# Side-chain changes in a nanobody against an MPN domain-containing protein

The target, an MPN domain-containing protein: MAVKIKKDIQDKIIKHAQEEAPIEACGYLASQDGVIVRHYEMKNIDQSLEHFSFDPKDQFFVVRDARAQGLEISAVYHSHPASPARPSAEDIRLAYDPSLSYVIVSLAGGRRDVKSFRIVRSNAAAEEMEIVD

The starting binder, a nanobody (VHH) of 118 residues: QWQLVESGGGLVQAGGSLRLSCTASGFSFSDFNMGWYRQTAGNEREWVAFINLYGTTRYADSVKGRFTISRDNAKNTVYLQMNSLKPEDTAVYYCATLPGWNRRKISWGQGTPVTVSS

Co-folded model of the target and the binder:
């Protein structure tokens, strides 16, 4: 089943990735009626080129705000400033929440590649993405 | 089953030190954020310290400079070194797994009491 995302939200996560490079950008995506309509940019407290972590207070805020807006947190995103839009071995090992889509924004080679993955028990499968306007 | 077991609490005079330990079992300890909370009677649990899986640490303002959190992944153990203790630090101290992008649930230990006398 395709992951549906509003065009402007996809543009915003690409912009976020570009603004934070070479540090990995990260955040949550929230859906209404099965369509991603909101992004939440989050600070990468690791300040790393290759991994990311959330501040727990920011994570609690996003969950509360999404609920107050009638939205469901449906994906986590992060950027690969210099590598392809594929989850790393570490991304796969740490993906303990099978209910989320794992969205990766790659800037490698000057590209703006956005891919989504479902990760269950260390197995990653690509998800189709559909831009809705 | 996930277990967190605290130890090292006790009675200590103001200005003294204690080291709390928390040993984890039943899960891949090195993959998760860890932290310490504390609770006085009639109040909600108060966050004290945080250490993520990569070793980044954060502290509540009330303990910054006095408390140090650390972890030893080979022993599945997180520590809280508490120095320059004050009567206001008297509480039950809880170890916890803390949320991160990879898990949204908190798992709690059973707590270890600390009493700081004047």
């Amino acid at each position: 089943m395709a992951v549906k995302i509003k065009k402007d939200i996809q543009d915003k996560i690409i912009k976020h990735a570009q603004e934070e490079a070479p540090i990995e950008a990260c955040g949550y995506l929230a859906s209404q009626d099965g369509v991603i309509v909101r992004h939440y940019e989050m600070k990468n407290i690791d300040q790393s080129l290759e991994h990311f972590s959330f501040d727990p207070k920011d994570q609690f805020f996003v969950v509360r705000d999404a609920r107050a807006q009638g939205l469901e947190i449906s994906a986590v995103y992060h950027s690969h400033p210099a590598s392809p839009a594929r989850p790393s071995a570490e991304d796969i090992r740490l993906a303990y929440d099978p209910s989320l889509s794992y969205v990766i924004v790659s800037l490698a080679g000057g590209r703006r590649d956005v891919k989504s993955f479902r990760i269950v028990r260390s197995n990653a499968a690509a998800e189709e993405m559909e831009i809705v306007d | 089953q996930w277990q967190l077991v605290e130890s090292g609490g006790g009675l200590v005079q103001a200005g003294g030190s204690l080291r709390l330990s928390c040993t984890a079992s039943g899960f891949s300890f090195s993959d998760f954020n860890m932290g310490w909370y504390r609770q006085t009677a009639g109040n909600e649990r108060e966050w004290v310290a945080f250490i993520n899986l990569y070793g980044t640490t954060r502290y509540a303002d009330s303990v910054k400079g006095r408390f140090t959190i650390s972890r030893d992944n080979a022993k599945n153990t997180v520590y809280l070194q508490m120095n320059s203790l004050k009567p206001e630090d008297t509480a039950v101290y809880y170890c916890a797994t803390l949320p991160g992008w990879n898990r949204r649930k908190i798992s709690w230990g059973q707590g270890t009491p600390v009493t700081v006398s004047s």

Numbering runs sequentially along each chain and follows no antibody scheme. All structures and binding effects here are computed predictions and may be mistaken.

The site combines helices, strands and loops. At the start, the binder's CDR1 meets target Arg93, Leu94 and Tyr96, while CDR2 lies against loop residues including target Ile45, Asp46 and His51. CDR3 reaches the target's helical Phe60 and sets binder Trp101 among hydrophobic side chains. Each candidate makes one change to the current lead, the best design so far.

## Candidate 1: K105Y

The thing to know about K105Y is that it weakens the predicted interaction with the target. Binder Lys105, in CDR3, has no stable partner on the target, and the tyrosine variant cannot be placed reliably, so contacts do not explain the loss. The starting design remains the lead.

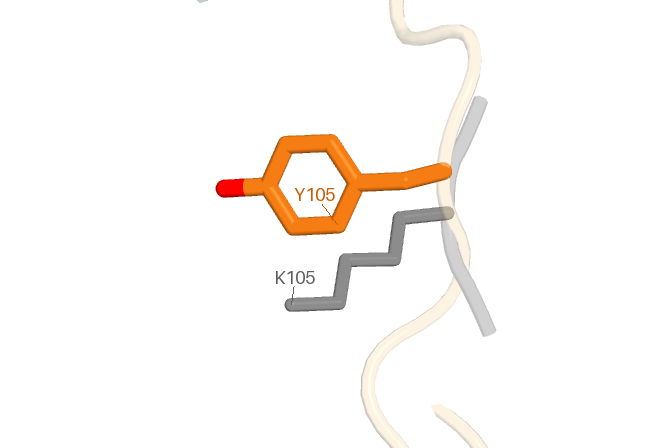
K105Y is shown with the old side chain gray and the new one orange, and target residues, blue in the close-ups, are too distant to appear. In every panel, a dashed line is a polar contact in that particular model; the text counts only contacts that most of the models share.

## Candidate 2: G100L

Were the binder to take on G100L, the expected result would be a loss of binding. Gly100, in CDR3, hydrogen-bonds through its backbone to target Gln59. Leucine yields no dependable model of the complex. The loop may need glycine's small size or flexibility, and glycine stays.

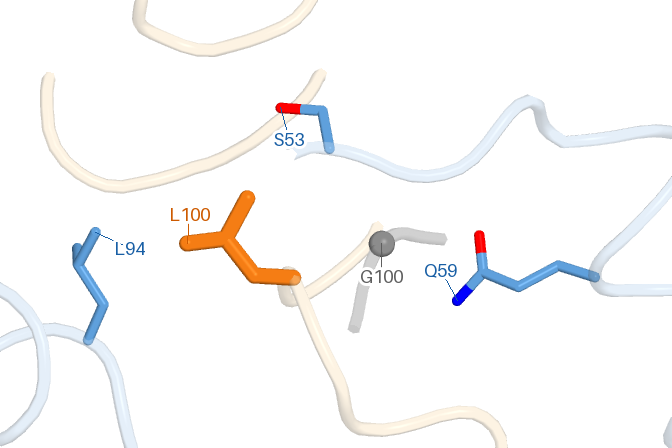
G100L is shown with target Ser53, Gln59 and Leu94.

## Candidate 3: P99L

Put simply, P99L is predicted to make this binder stick less tightly. Pro99, in CDR3, rests against target Phe60. Leucine is also hydrophobic, but lacks the ring that restrains the backbone and perhaps shapes this loop. The variant's placement is too uncertain to confirm that, and proline is kept.

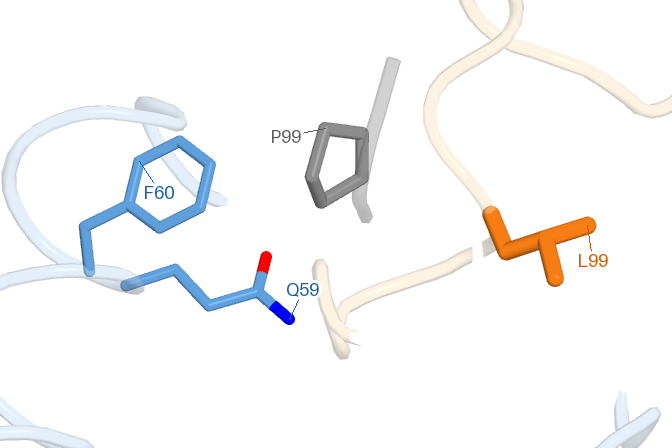
P99L is overlaid on the earlier design's pose, beside target Gln59 and Phe60.

## Candidate 4: R58Y

The thing to know about R58Y is that it greatly strengthens the modelled interaction. Arg58, in CDR2, forms a salt bridge with target Asp55. Tyrosine instead lies against target Ile45 and hydrogen-bonds to that residue's backbone and to target Asp46. A ring bearing a hydroxyl seems well suited to these adjacent hydrophobic and polar groups.

The whole binder also shifts. Its Asn33 gains a hydrogen bond to target Ser53, its Tyr37 meets target Phe60, and its Glu44 forms a salt bridge with target Arg64. Binder Asn52, Tyr54 and Pro99 lose their respective contacts with target Ser53, Asp46 and Phe60. The benefit may therefore come partly from the new seating. This candidate becomes the current lead.

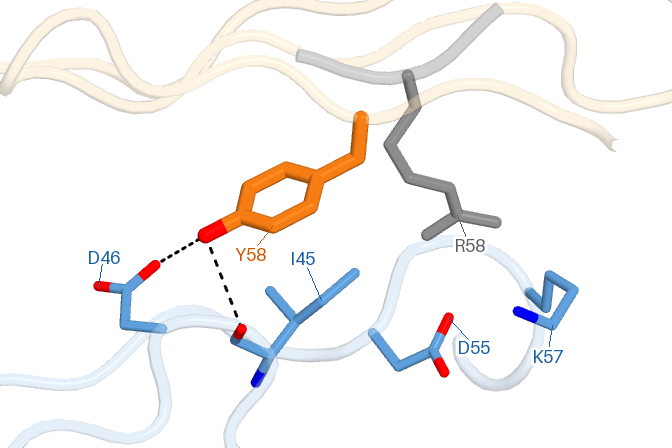
R58Y is shown with target Ile45, Asp46, Asp55 and Lys57.

## Candidate 5: N102G

Were the lead to take on N102G, the result would be an improvement in predicted binding. Asparagine and glycine at this CDR3 position both form backbone-to-backbone hydrogen bonds with target Tyr96 and Asp97, though glycine may do so with less strain. Elsewhere, binder Arg45 gains contact with target Phe60, and binder Trp101 with target Tyr77. The current lead now carries R58Y and N102G.

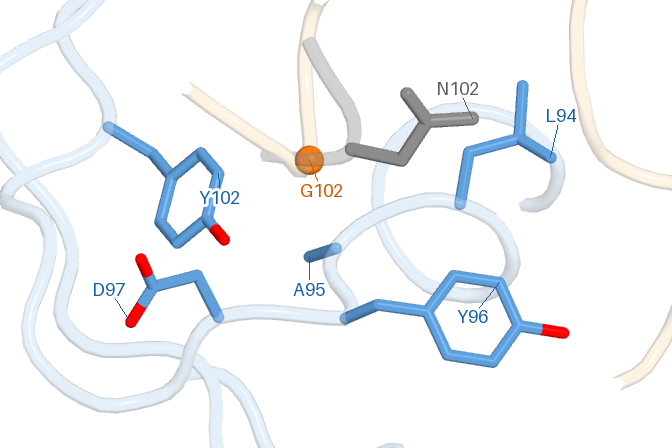
N102G is shown with target Leu94, Ala95, Tyr96, Asp97 and Tyr102.

## Candidate 6: G100M

Put simply, G100M loosens the binder's predicted hold. In the current lead, Gly100 only grazes target Tyr28, Phe52, Phe54 and Val76. Methionine contacts target Leu94 and makes a backbone hydrogen bond to target Tyr28, while binder Leu98 settles against target Gln59. These added contacts do not account for the loss. As with leucine, a side chain may disturb the loop's shape, so Gly100 stays.

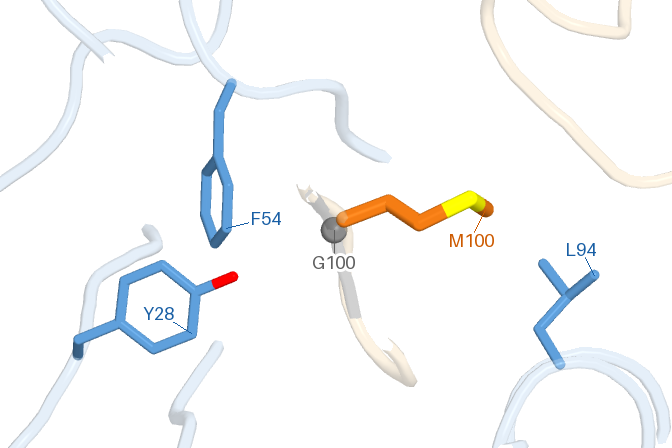
G100M is shown with target Tyr28, Phe54 and Leu94.

## Candidate 7: W101Y

The thing to know about W101Y is that it weakens the computed interaction. Trp101, in CDR3, occupies a pocket lined by target Phe52, Val76, Tyr77, His78, Asp91, Leu94, Tyr102 and Ile104, and hydrogen-bonds to the backbone of Asp91. Tyrosine picks up target Ala95 but loses Tyr77, Ile104 and the hydrogen bond. Its smaller ring probably fills the pocket less well. The lead keeps tryptophan.

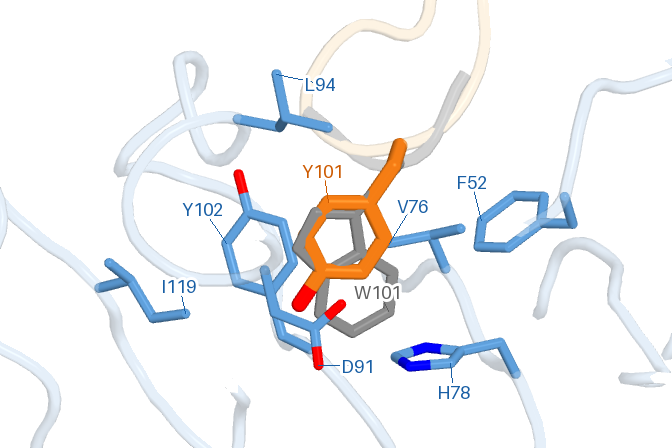
W101Y is shown among target residues including Phe52, Val76, His78, Asp91 and Leu94.

## Candidate 8: Y54R

Were the binder to take on Y54R, we would expect essentially no change in binding. Tyr54, in CDR2, lies against target His51 and Glu90 and hydrogen-bonds to the latter. Arginine keeps both partners, contacting and hydrogen-bonding to His51 and forming a salt bridge with Glu90. The exchange appears even, and the lead is unchanged.

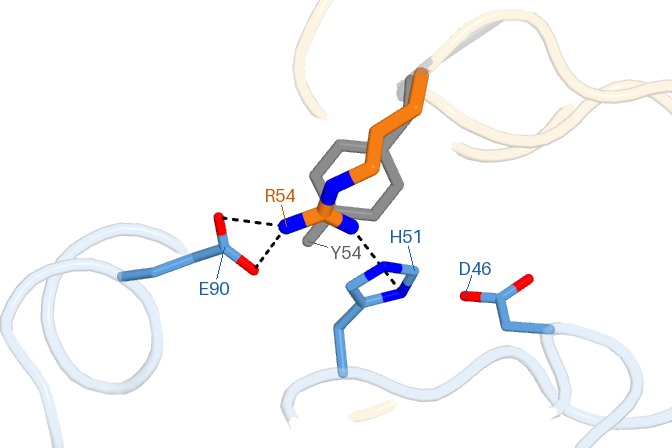
Y54R is shown with target Asp46, His51 and Glu90.

## Candidate 9: N33L

Put simply, N33L is predicted to make this binder stick far less tightly. Asn33, in CDR1, hydrogen-bonds to target Ser53, which leucine merely brushes. Binder Tyr37 also loses a hydrogen bond to the backbone of target Pro56, and binder Arg45 leaves target Phe60. Leucine resembles asparagine in shape, suggesting that the polar amide is what matters. Asn33 is retained.

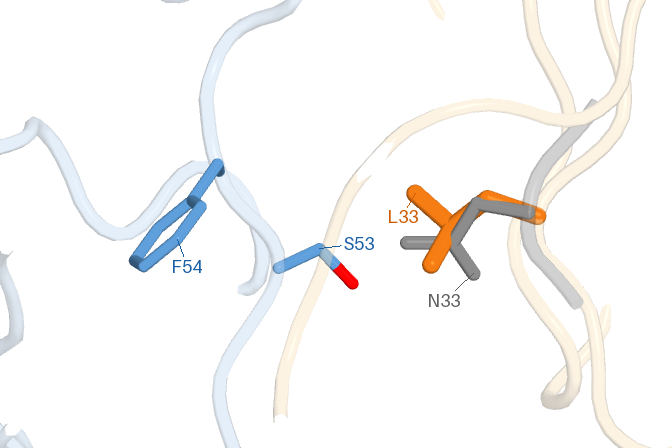
N33L is shown with target Ser53 and Phe54.

## Candidate 10: L98H

The thing to know about L98H is that it sharply weakens the predicted interaction. Leu98, in CDR3, makes only glancing contact with target Pro56 and Gln59. Histidine presses against the former and hydrogen-bonds to the latter. However, binder Asn33, Tyr37 and Arg45 lose their respective links to target Ser53, the Pro56 backbone and Phe60. The local gain seems to unseat the surrounding interface, and the change is dropped.

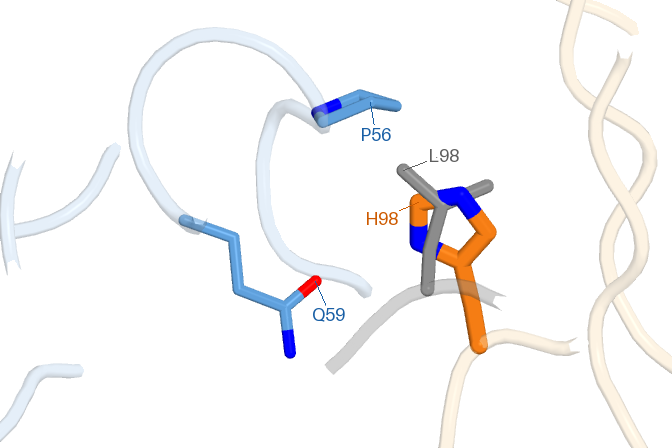
L98H is shown with target Pro56 and Gln59.

## Candidate 11: W101M

Were the binder to take on W101M, the result would be a large loss of modelled binding. Methionine still reaches target Phe52, His78, Asp91, Leu94 and Tyr102, but gives up Val76, Tyr77, Ile104 and tryptophan's hydrogen bond. Binder Asp31 gains packing against target Arg93, while binder Tyr37 and Arg45 lose their links to the target's Pro56 backbone and Phe60. A slim, flexible chain is apparently a poor substitute for a broad ring, and the lead stands.

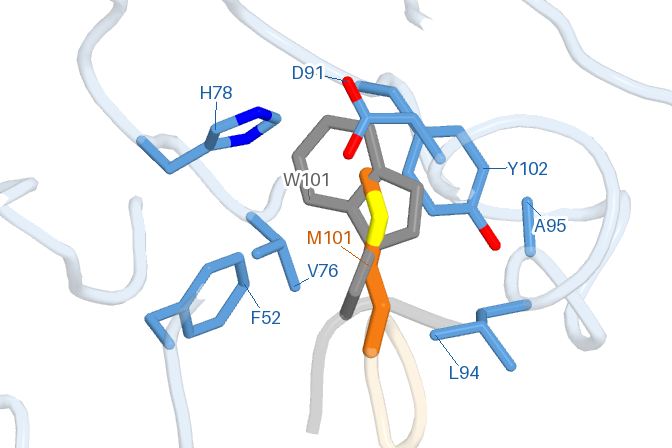
W101M is shown among target residues including Phe52, His78, Asp91, Leu94 and Tyr102.

## Candidate 12: W101F

Put simply, W101F makes the predicted grip much weaker. Phenylalanine gains target Ala95 but loses target Val76, Tyr77 and Ile104, along with the hydrogen bond to the Asp91 backbone. Together with tyrosine and methionine, it suggests that the pocket favors tryptophan's combination of size and a well-placed ring NH. Trp101 stays.

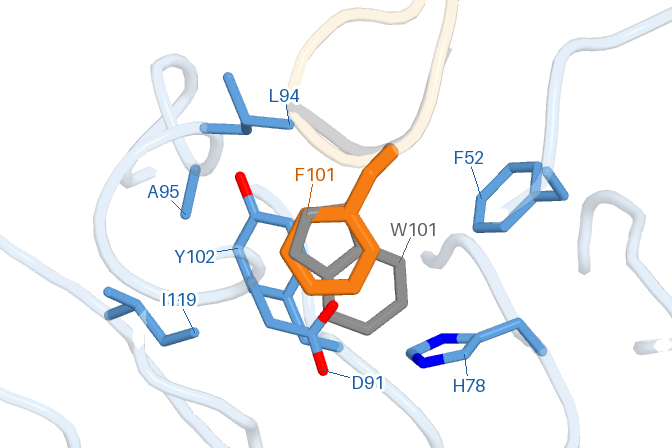
W101F is shown among target residues including Phe52, His78, Asp91, Leu94 and Ala95.

## Candidate 13: D31F

The thing to know about D31F is that it is expected to weaken the interaction. Asp31, in CDR1, forms a salt bridge with target Arg93, touches target Leu94 and Tyr96, and hydrogen-bonds to that tyrosine. Phenylalanine simply rests against Arg93 and Leu94. Binder Arg45 and Phe50 also lose contact with target Phe60 and Ile45, respectively. Hydrophobic bulk probably cannot repay the lost polar bonds, and aspartate is kept.

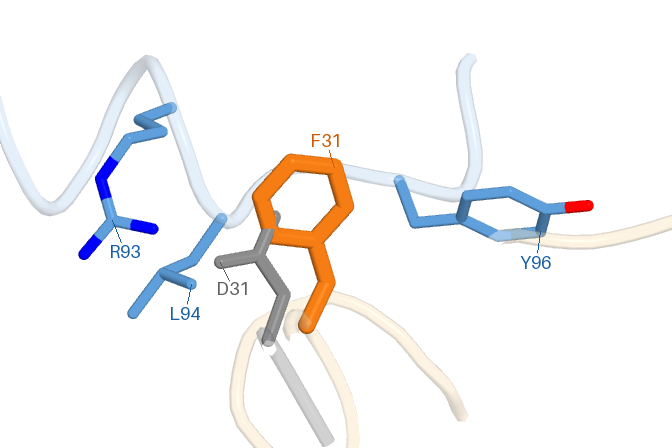
D31F is shown with target Arg93, Leu94 and Tyr96.

## Candidate 14: G102L

Were the binder to take on G102L, predicted binding would fall steeply. Gly102 pairs its backbone with that of target Tyr96 and Asp97, whereas the leucine variant finds no convincing position on the target. Since glycine also outperforms asparagine, this part of CDR3 may have little room or need an unusual backbone bend. The lead retains glycine.

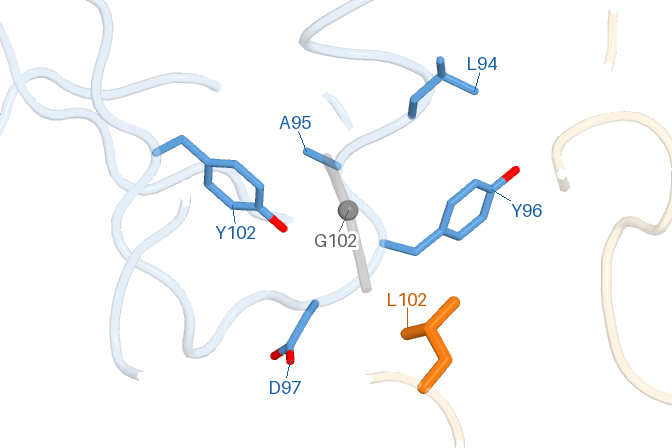
G102L is overlaid on the earlier design's pose, beside target Leu94, Ala95, Tyr96, Asp97 and Tyr102.

## Candidate 15: S28I

Put simply, with S28I the binder is predicted to stick about as tightly as before. Serine and isoleucine at this CDR1 position both just skim target Tyr96, which may be why the change matters little. Binder Arg103 loses a backbone hydrogen bond to target Tyr28 without evident cost. The change is not carried forward.

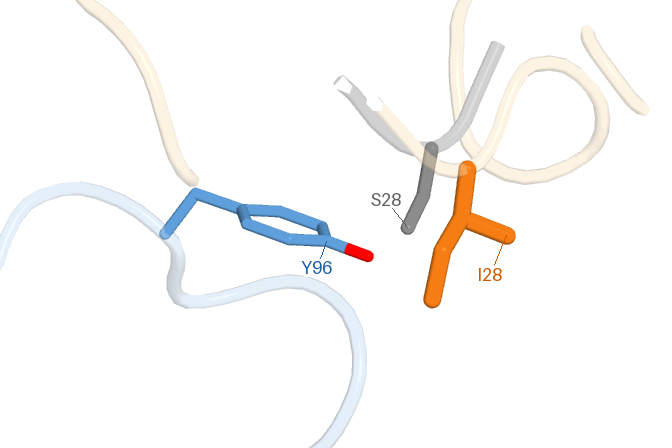
S28I is shown with target Tyr96.

## Candidate 16: F50M

The thing to know about F50M is that it strengthens the predicted interaction. Phe50, in CDR2, contacts target Ile45, Ser53 and Pro56, and methionine keeps only Pro56. Binder Tyr37 and Tyr58 also lose their hydrogen bonds to the backbones of target Pro56 and Ile45, respectively. Methionine might relieve crowding, but the contacts do not explain the gain. This candidate becomes the current lead.

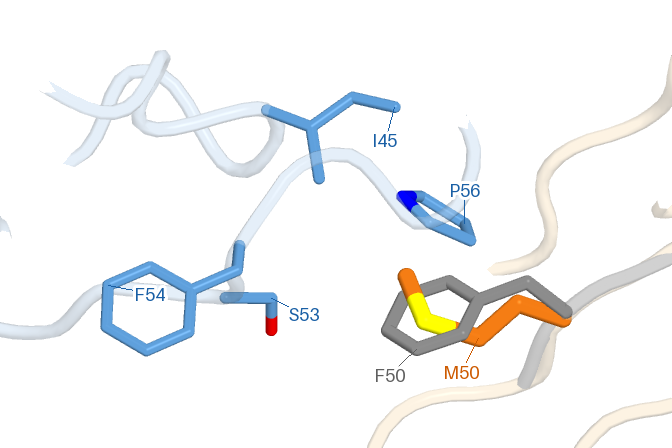
F50M is shown with target Ile45, Ser53, Phe54 and Pro56.

## R58Y, N102G and F50M together

The best design in the series carries R58Y, N102G and F50M. Its predicted binding is far better than that of the start, and its interface is modelled with confidence.

Its sequence: QWQLVESGGGLVQAGGSLRLSCTASGFSFSDFNMGWYRQTAGNEREWVAMINLYGTTYYADSVKGRFTISRDNAKNTVYLQMNSLKPEDTAVYYCATLPGWGRRKISWGQGTPVTVSS

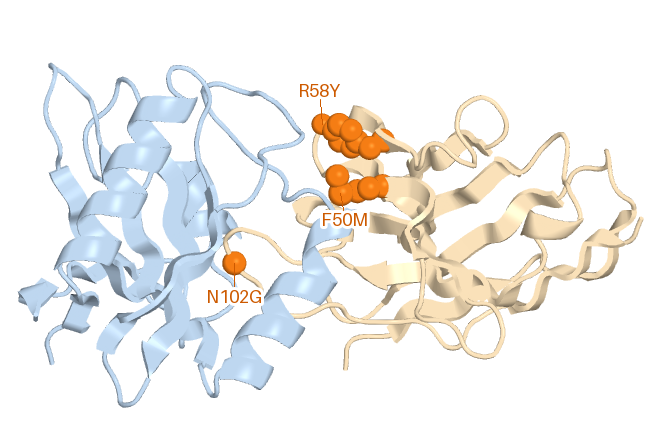
The whole final complex is shown with the target pale blue, the binder pale orange and the side chains that differ from the start as orange spheres.

## What this target wants from a binder

In CDR3, the predictions favor tryptophan at binder position 101, filling the pocket and hydrogen-bonding to the backbone of target Asp91. They favor glycine on either side of it, with Gly102 lying backbone to backbone against target Tyr96 and Asp97.

In CDR1, they favor polar side chains: Asp31 for target Arg93 and Tyr96, and Asn33 for target Ser53. In CDR2, they prefer tyrosine to arginine at 58, beside target Ile45 and Asp46, and methionine to phenylalanine at 50. Binder position 54 accepts tyrosine or arginine, and the peripheral position 28 accepts serine or isoleucine.

The final model also gathers binder Tyr37, Arg45, Ile106 and Trp108 around target Phe60, and pairs binder Glu44 and Arg104 with target Arg64 and Asp97, respectively. No candidate tests those binder positions.

The predictions argue against smaller side chains at binder position 101, bulk at 100 or 102, and hydrophobic replacements at 31 or 33. They also disfavor histidine at 98 and, in the starting design at least, leucine at 99 and tyrosine at 105. Above all, they favor a good fit across the whole interface over extra contacts at any one residue.